# Nanobody design against a zinc finger/thioredoxin putative domain-containing protein

Target, from the FCB group: MIVACPKCGKRYQVPDEKIGDAPRRLRCRNCSEIFTVAPSSTPPPQKPSSEPVEESSTARARRLARVLASDMVVYNKETVDKARREGNLAEVMCAEIDRSWQLWKSRFPEEAVNRSDLFRDALREILAAGSDDFDGWEP

Starting nanobody, numbered sequentially along the chain: EVQLVESGGGLVQTGDSLRLSCAASGSISISFSAAWFRQAPGKQRELVARVRSSGNIVYADFAKVRFTISRDTAKQTVYLQMSSLRPEDTAVYYCAVLGRRRRYWGQGTQVTVSS

Here is the predicted structure of the unmutated complex.
Amino acid sequence: MIVACPKCGKRYQVPDEKIGDAPRRLRCRNCSEIFTVAPSSTPPPQKPSSEPVEESSTARARRLARVLASDMVVYNKETVDKARREGNLAEVMCAEIDRSWQLWKSRFPEEAVNRSDLFRDALREILAAGSDDFDGWEP
Amino acid sequence: EVQLVESGGGLVQTGDSLRLSCAASGSISISFSAAWFRQAPGKQRELVARVRSSGNIVYADFAKVRFTISRDTAKQTVYLQMSSLRPEDTAVYYCAVLGRRRRYWGQGTQVTVSS
């Protein structure tokens, strides 16, 4: 295979046998720069990672819904506590829910059509603390 | 239009039983969630009992032994059977039915328990 020094640009022909199946460090004969040459024939799994962007829009949508629901509790603590006890949470928080829904919908329009359950689940789990106040909620 | 009408309240003595009824009419069904809440003078409204769409029932601690919630979806009616009533059960009792954007409330029925 042909490799080039990243510092001086001098090119070398290196036998594939000499590189093997693992990255190797080579010294440039022209400038003495040490650089890594990796085999090109088989990309080893270097991370079992995650680099799939399957941090999908759905996962991000779920996360934002939970942040929005959390913010409603944090910034309205006394009102939410009273409304949870009185069972009028959806009515009392309607304006905040509608504003949060519009923001969420603007960021995740496909999920707003197909996966509104993500937003409702966040309301149930976080705003309602697991109660039934949002079981029938729809945007 | 959804209307919830409670009935069955009144004045009773300590130890008596009382059955509250709540008839729902209009476009909403008691099948989502139906509940009884109460509000005593000078206190905040509190849950007594609820039944979810799954049939799962939750009671407040004070109600677990003495009260029974039920519903009849064919009649669109929710019931609260109260037994062994105590003066501290004196309150206005409200029927509530969960809609899509809010809980709907009846006007309430007074229950007064004298010693």
């Amino acid at each position: 295979m042909i490799v080039a020094c990243p510092k001086c640009g001098k090119r070398y022909q290196v036998p594939d046998e000499k590189i093997g199946d693992a990255p190797r460090r080579l010294r440039c004969r022209n400038c003495s720069e040490i650089f890594t040459v990796a085999p090109s024939s088989t990309p080893p799994p270097q991370k079992p990672s995650s680099e799939p962007v399957e941090e999908s829009s759905t996962a991000r949508a779920r996360r934002l819904a939970r942040v929005l629901a959390s913010d409603m509790v944090v910034y309205n603590k006394e009102t939410v506590d009273k409304a949870r006890r009185e069972g009028n949470l959806a009515e009392v928080m309607c304006a905040e829910i509608d504003r949060s829904w519009q923001l969420w919908k603007s960021r995740f329009p496909e999920e707003a059509v197909n996966r509104s359950d993500l937003f409702r689940d966040a309301l149930r789990e976080i705003l309602a603390a697991g109660s039934d106040d949002f079981d029938g909620w729809e945007p | 239009e959804v209307q919830l009408v409670e009935s069955g309240g009144g004045l009773v003595q300590t130890g008596d039983s009382l059955r509250l009824s709540c008839a729902a009419s209009g476009s909403i069904s008691i099948s989502f969630s139906a509940a009884w809440f109460r509000q005593a003078p000078g206190k905040q409204r509190e849950l007594v009992a609820r039944v979810r769409s799954s049939g799962n029932i939750v009671y407040a601690d004070f109600a677990k032994v003495r009260f029974t919630i039920s519903r009849d979806t064919a009649k669109q009616t929710v019931y609260l059977q109260m037994s062994s009533l105590r003066p501290e059960d004196t309150a206005v009792y409200y029927c509530a039915v969960l809609g899509r954007r809010r809980r709907y409330w009846g006007q309430g029925t007074q229950v007064t328990v004298s010693s």

All structures and binding effects described here come from computer prediction, not laboratory testing.

## Step 1: arginine 50 to asparagine, arginine 52 to serine, leucine 98 to lysine

The template, meaning the best design so far, is initially the starting nanobody. Its CDR2 residues Arg50 and Arg52 form salt bridges with the target's Asp132 and Asp135, respectively, while Leu98 in CDR3 rests against Asp133 and Asp135. What does changing all three do?

Result: Predicted binding is reduced, and no reliable pose emerges. One added lysine may not compensate for two arginines lost beside this acidic loop.

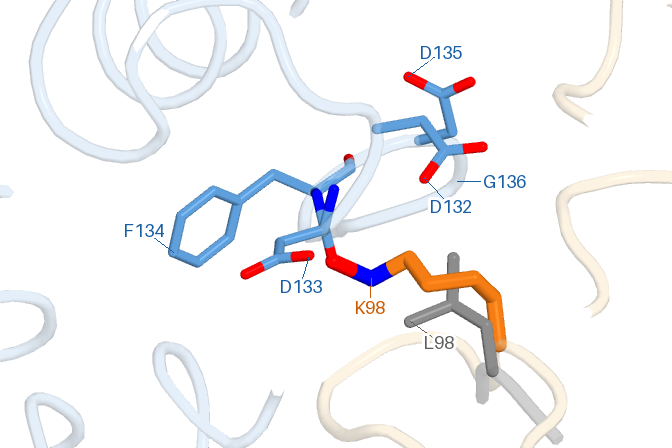
Leucine 98 to lysine near target Asp133 and Asp135, with the old side chain gray, the new one orange and target residues blue. Only one of the repeated predictions is pictured each time, with dashes for its possible hydrogen bonds; the description keeps to bonds found in a majority of the models.

## Step 2: valine 58 to threonine, glycine 99 to alanine

The binder's Val58, in CDR2, has no lasting target contact, and Gly99 in CDR3 only grazes the target's Gly136. Do such small changes matter?

Result: The variant is predicted to bind worse, with an uncertain pose. The old contacts do not explain this, though CDR3 may need glycine's flexibility.

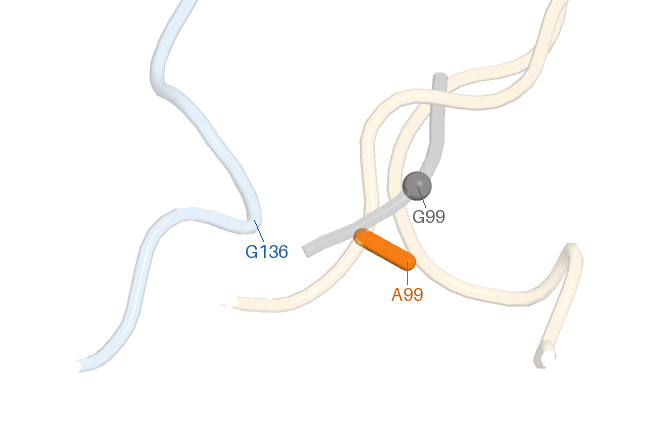
Glycine 99 to alanine beside target Gly136.

## Step 3: arginine 52 to leucine, arginine 102 to leucine

Besides pairing with target Asp135, the binder's Arg52 hydrogen-bonds to the backbone of Gly130 and Ser131, close to the like-charged Arg124. Arg102 in CDR3 pairs with the target's helical Glu91. Can leucines serve instead?

Result: The changes are predicted to be damaging, leaving no dependable pose. Hydrophobic side chains probably suit these polar surroundings poorly.

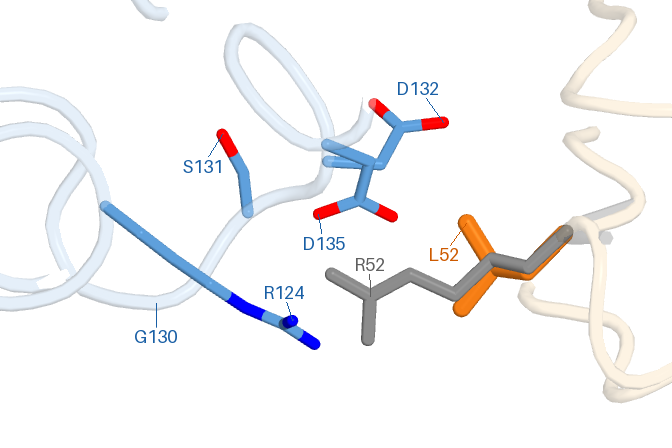
Arginine 52 to leucine, overlaid on the template's pose near target Arg124 and Asp135.

## Step 4: arginine 101 to asparagine, arginine 103 to lysine

In CDR3, Arg101 forms a salt bridge with target Asp98 and hydrogen-bonds to the backbone of Glu138 and Pro139. Arg103 links the target's Gly87 backbone to Asp132 and Asp133. How do shorter polar residues fare?

Result: Predicted binding is greatly reduced, and the binder cannot be placed reliably. Asparagine lacks the charge, and lysine probably cannot hold as many partners as arginine's branched tip.

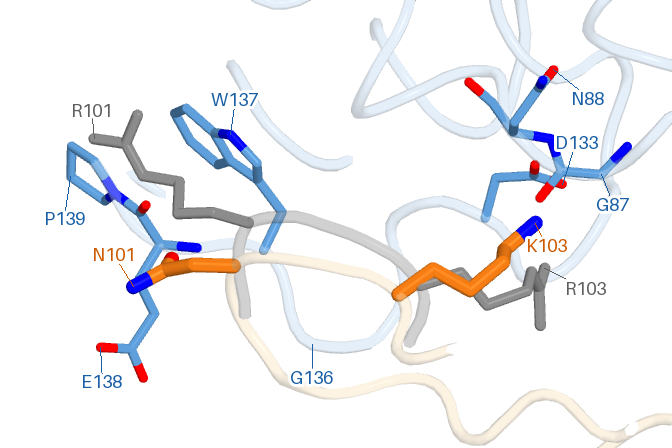
Arginine 101 to asparagine and arginine 103 to lysine, overlaid on the template's pose near target Gly87, Asp133 and Glu138.

## Step 5: arginine 100 to tryptophan, arginine 101 to lysine

The binder's Arg100, in CDR3, lies against target Glu138 and pairs with its charge, while Arg101 pairs with Asp98. What happens with one aromatic and one basic residue here?

Result: This design is inferior by the score, and its pose is unresolved. Tryptophan cannot form a salt bridge, and lysine may imitate Arg101 imperfectly.

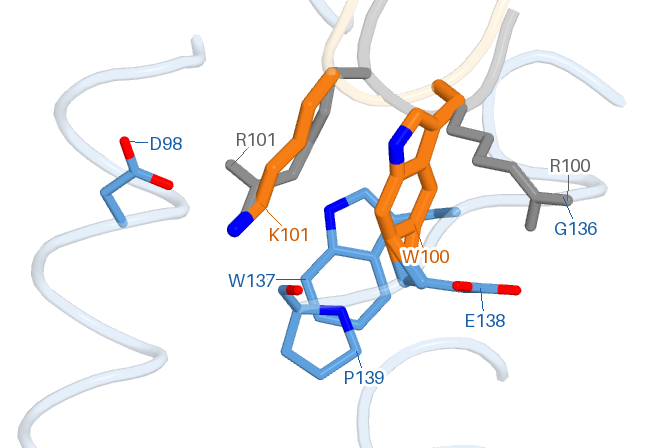
Arginine 100 to tryptophan and arginine 101 to lysine near target Asp98 and Glu138.

## Step 6: arginine 100 to asparagine, arginine 101 to tryptophan

The same two binder arginines engage target Glu138 and Asp98. What if both become neutral?

Result: The variant is predicted to bind far worse, without a trustworthy pose. The drop exceeds that of step 5, consistent with a need for positive charge here.

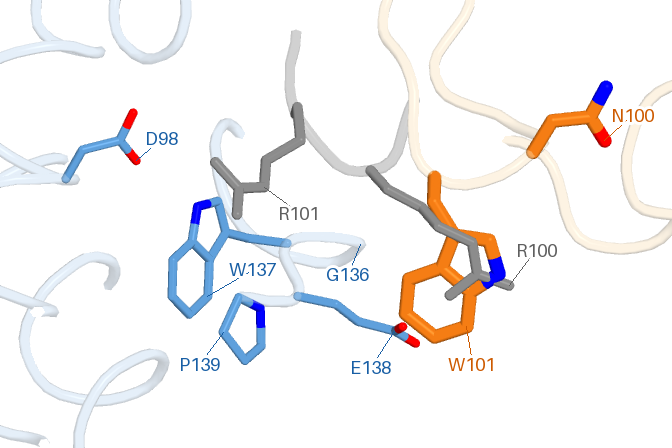
Arginine 100 to asparagine and arginine 101 to tryptophan, overlaid on the template's pose near target Asp98 and Glu138.

## Step 7: leucine 98 to isoleucine, arginine 100 to tryptophan

The binder's Leu98 contacts target Asp133 and Asp135, and Arg100 pairs with Glu138. Is tryptophan accommodated when Arg101 stays?

Result: Predicted binding is again reduced, with no clear pose. Losing the Glu138 pairing is a plausible cause, though isoleucine's branching may contribute.

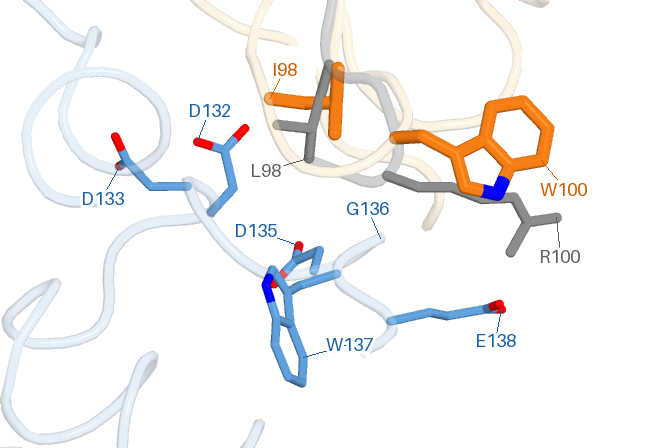
Leucine 98 to isoleucine and arginine 100 to tryptophan, overlaid on the template's pose near target Asp133, Asp135 and Glu138.

## Step 8: arginine 52 to alanine, arginine 103 to glycine

Between them, these binder arginines form salt bridges with target Asp132, Asp133 and Asp135. What follows from trimming both?

Result: The pair is predicted to be severely damaging, and the pose becomes uncertain. Neither replacement can offset the acidic loop's charge, a likely reason.

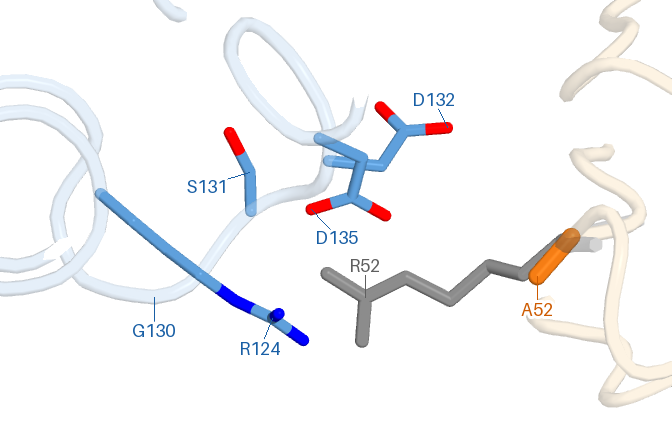
Arginine 52 to alanine, overlaid on the template's pose near target Asp132 and Asp135.

## Step 9: arginine 52 to glutamine, arginine 100 to lysine

The binder's Arg52 pairs with target Asp135 but sits near the positive Arg124, and Arg100 pairs with Glu138. How do a neutral amide and a lysine compare?

Result: Predicted binding is greatly improved, and this becomes the template. Lys100 keeps the Glu138 salt bridge, while Gln52 only brushes Arg124, Asp132 and Asp135. The binder's Phe32 now packs against Asp135, and Arg50 against Ser131. Relief of repulsion from Arg124 might help, but other neutral residues at 52 came with losses, and neither change is tested alone.

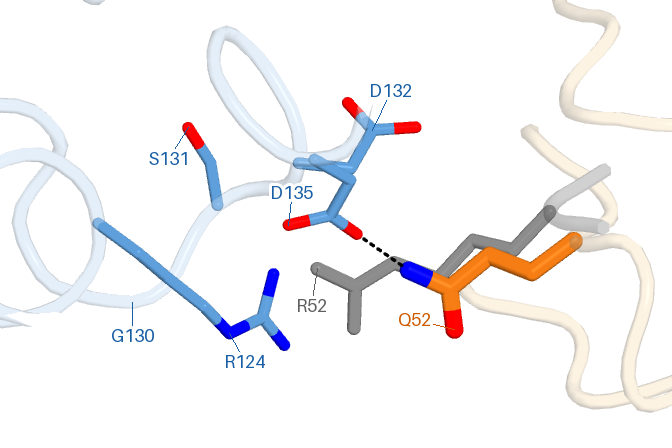
Arginine 52 to glutamine near target Arg124, Asp132 and Asp135.

## Step 10: phenylalanine 32 to asparagine, arginine 50 to tyrosine, arginine 103 to histidine

Phe32 in CDR1 rests on target Asp135 and Gly136. The binder's Arg50 pairs with Asp132, and Arg103 with both Asp132 and Asp133. What is the combined effect?

Result: The design is far inferior by the score and lacks a dependable pose. Tyrosine and mostly neutral histidine probably leave these aspartates without charged partners.

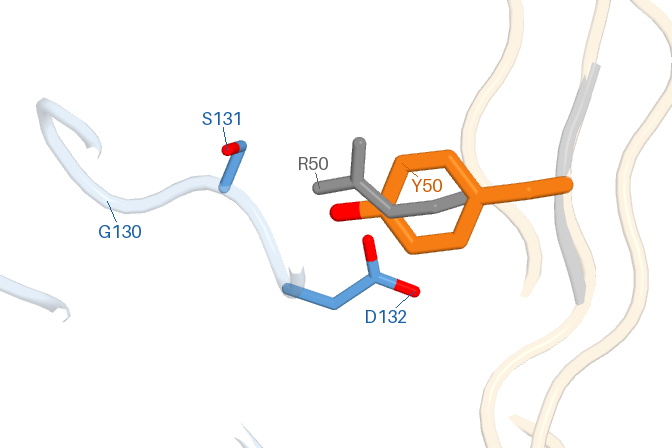
Arginine 50 to tyrosine, overlaid on the template's pose near target Ser131 and Asp132.

## Step 11: glutamine 52 to arginine, leucine 98 to proline

The binder's Gln52 makes only glancing contacts, while Leu98 lies against target Asp133 and Asp135. What does arginine's return do alongside a proline in CDR3?

Result: The changes are predicted to be advantageous, and both enter the template. Arg52 regains its Asp135 salt bridge and its bonds to the Gly130 and Ser131 backbone, despite nearby Arg124. Pro98 skims the acidic loop. The binder's Ser33 gains packing against Asp132 and Asp135, while Phe32, Phe37 and Arg45 lose some. The restored bonds or a stiffer CDR3 could explain the gain.

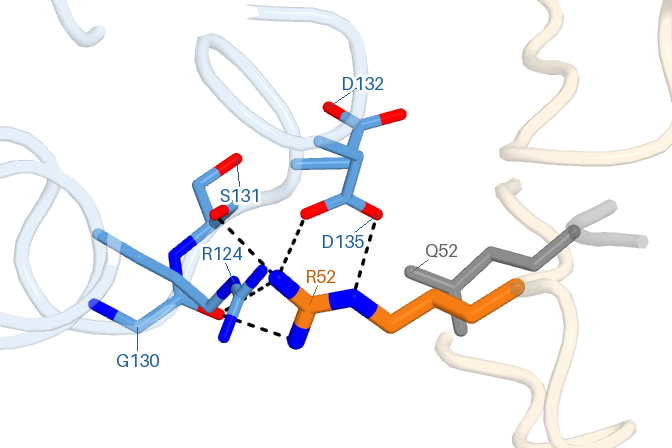
Glutamine 52 to arginine near target Gly130, Ser131 and Asp135.

## Step 12: glycine 99 to tyrosine, lysine 100 to asparagine, arginine 103 to glutamine

The binder's Gly99 grazes target Gly136 and Trp137, Lys100 pairs with Glu138, and Arg103 with Asp132 and Asp133. Can neutral polar residues take over?

Result: Predicted binding is sharply reduced, and no pose is reliable. Amides can hydrogen-bond but probably cannot replace these salt bridges, and tyrosine may crowd CDR3.

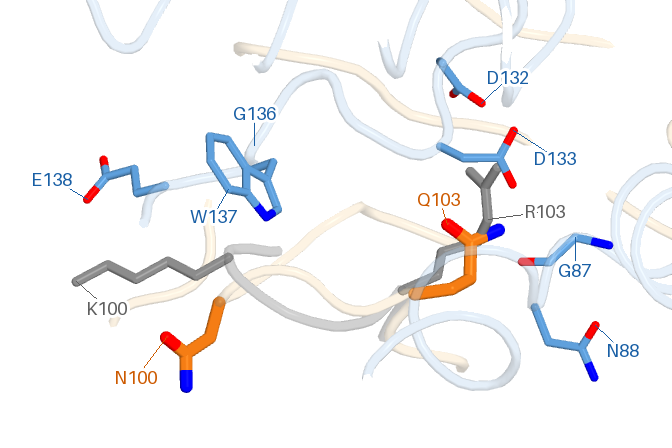
Lysine 100 to asparagine and arginine 103 to glutamine, overlaid on the template's pose near target Asp132, Asp133 and Glu138.

## Step 13: glycine 99 to tyrosine, arginine 102 to glutamate

The binder's Gly99 has little target contact, while Arg102 pairs with target Glu91. How does added bulk fare with a charge reversal?

Result: The variant is predicted to bind much worse, with its placement unresolved. Glutamate would be expected to repel Glu91, although the tyrosine may share responsibility.

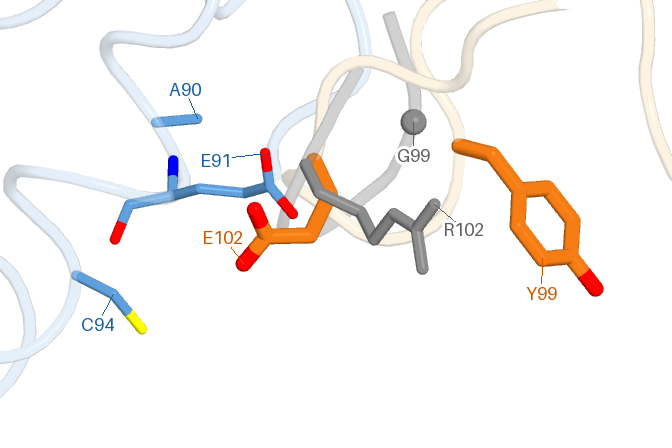
Glycine 99 to tyrosine and arginine 102 to glutamate, overlaid on the template's pose near target Glu91 and Cys94.

## Step 14: arginine 52 to lysine, arginine 101 to asparagine, arginine 102 to lysine

These binder arginines pair with target Asp135, Asp98 and Glu91, respectively. Is keeping two of the three charges enough?

Result: The combination is predicted to be highly damaging, with no settled pose. Asn101 also featured in the large drop of step 4, suggesting that the Asp98 pairing matters, though the lysines may cost something too.

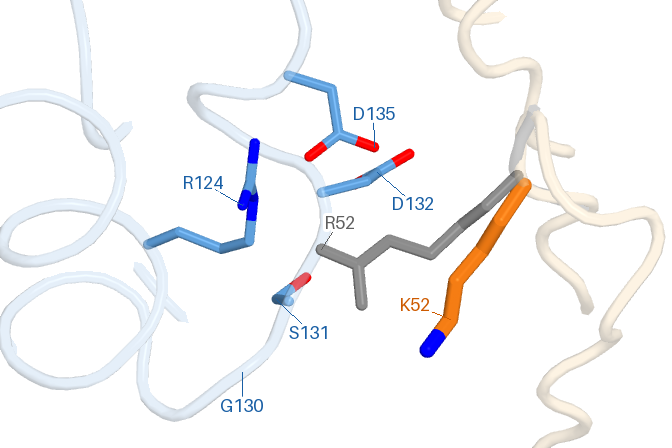
Arginine 52 to lysine, overlaid on the template's pose near target Asp132 and Asp135.

## Step 15: alanine 35 to valine, arginine 101 to tyrosine

Ala35 in CDR1 just reaches target Asp132. The binder's Arg101 pairs with Asp98 and bonds to the Pro139 backbone. What do valine and tyrosine offer?

Result: Predicted binding is reduced. Val35 still only brushes Asp132, while Tyr101 packs against target Cys94 and makes a backbone-to-backbone hydrogen bond with Glu91. These contacts apparently do not repay the lost salt bridge. Elsewhere the binder's Phe32 and Lys100 gain contacts, while Ser33, Phe37 and Gln44 each lose one.

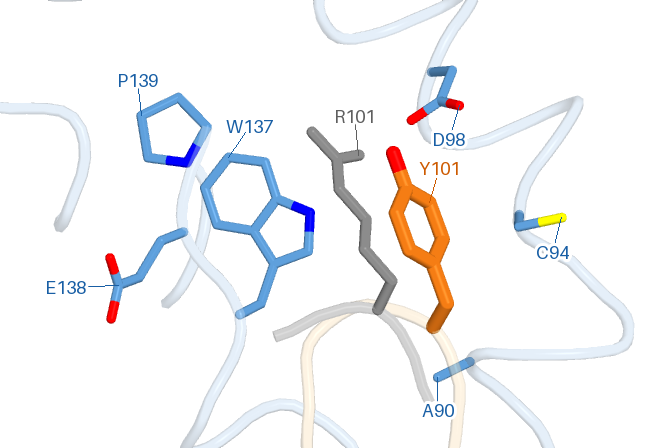
Arginine 101 to tyrosine near target Cys94 and Asp98.

## Step 16: serine 33 to histidine, arginine 101 to isoleucine

Ser33 in CDR1 hydrogen-bonds to target Asp132 and touches Asp135, while the binder's Arg101 pairs with Asp98. Do histidine and isoleucine fit?

Result: This design is far inferior by the score, and its pose is doubtful. Isoleucine cannot pair with Asp98, and histidine may be too large for serine's place.

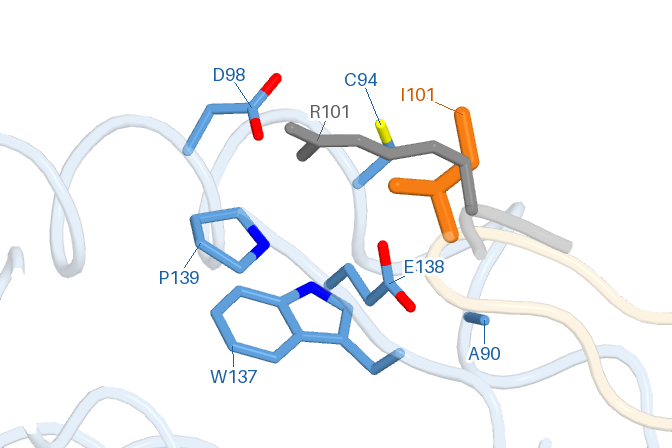
Arginine 101 to isoleucine, overlaid on the template's pose near target Cys94 and Asp98.

## Step 17: phenylalanine 32 to isoleucine, serine 54 to aspartate, lysine 100 to arginine

The binder's Phe32 now only grazes target Asp135, Ser54 in CDR2 has no lasting contact, and Lys100 pairs with Glu138. How does this trio perform?

Result: The variant is predicted to bind better and becomes the template. Ile32 packs against Asp135, while Asp54 stays clear of the target. Arg100 still lies against Glu138 but trades the salt bridge for a hydrogen bond to the Pro139 backbone. Framework residues Phe37, Gln44 and Arg45 gain packing around target Arg85 and Glu86. Closer fit may explain the gain, but no single change can be credited.

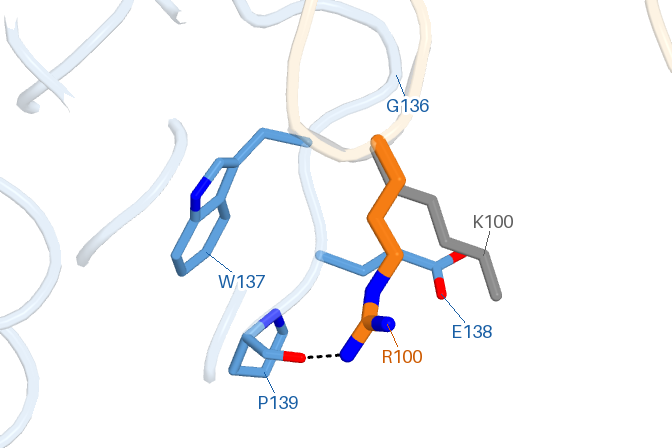
Lysine 100 to arginine near target Glu138 and Pro139.

## The resulting design and what the target wants

The best design overall comes from step 17: EVQLVESGGGLVQTGDSLRLSCAASGSISISISAAWFRQAPGKQRELVARVRSDGNIVYADFAKVRFTISRDTAKQTVYLQMSSLRPEDTAVYYCAVPGRRRRYWGQGTQVTVSS

It has a confidently modelled interface and is predicted to bind far better than the start. With both arginines restored, its net changes are phenylalanine 32 to isoleucine, serine 54 to aspartate and leucine 98 to proline.

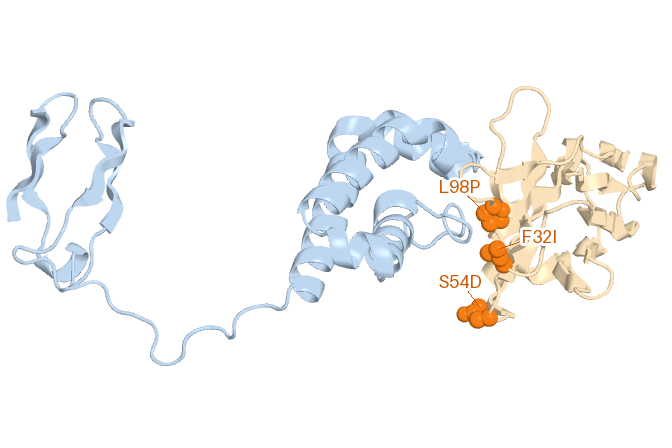
The final complex, with the target pale blue, the binder pale orange and side chains that differ from the start as orange spheres.

The predictions favor a positively charged CDR3 against this acidic surface: Arg101 for target Asp98, Arg102 for Glu91, Arg103 for Asp132 and Asp133, and arginine or lysine at 100 beside Glu138. They also favor the binder's Arg50 and small, polar Ser33 against Asp132, and arginine at 52 for Asp135, although glutamine there appears in one large gain. The binder's Ile32 packs against Asp135, and its Pro98 may shape CDR3. Framework residues Phe37, Gln44, Arg45 and Trp105 cover the target's stretch from Arg85 to Gly87.

Because changes always come in groups, individual effects remain inferences. Still, the predictions argue against enlarging the binder's Gly99, removing the charge at 50 or 100, or replacing Arg101, Arg102 or Arg103, even with lysine. Every variant that alters Arg103 is predicted to bind far worse.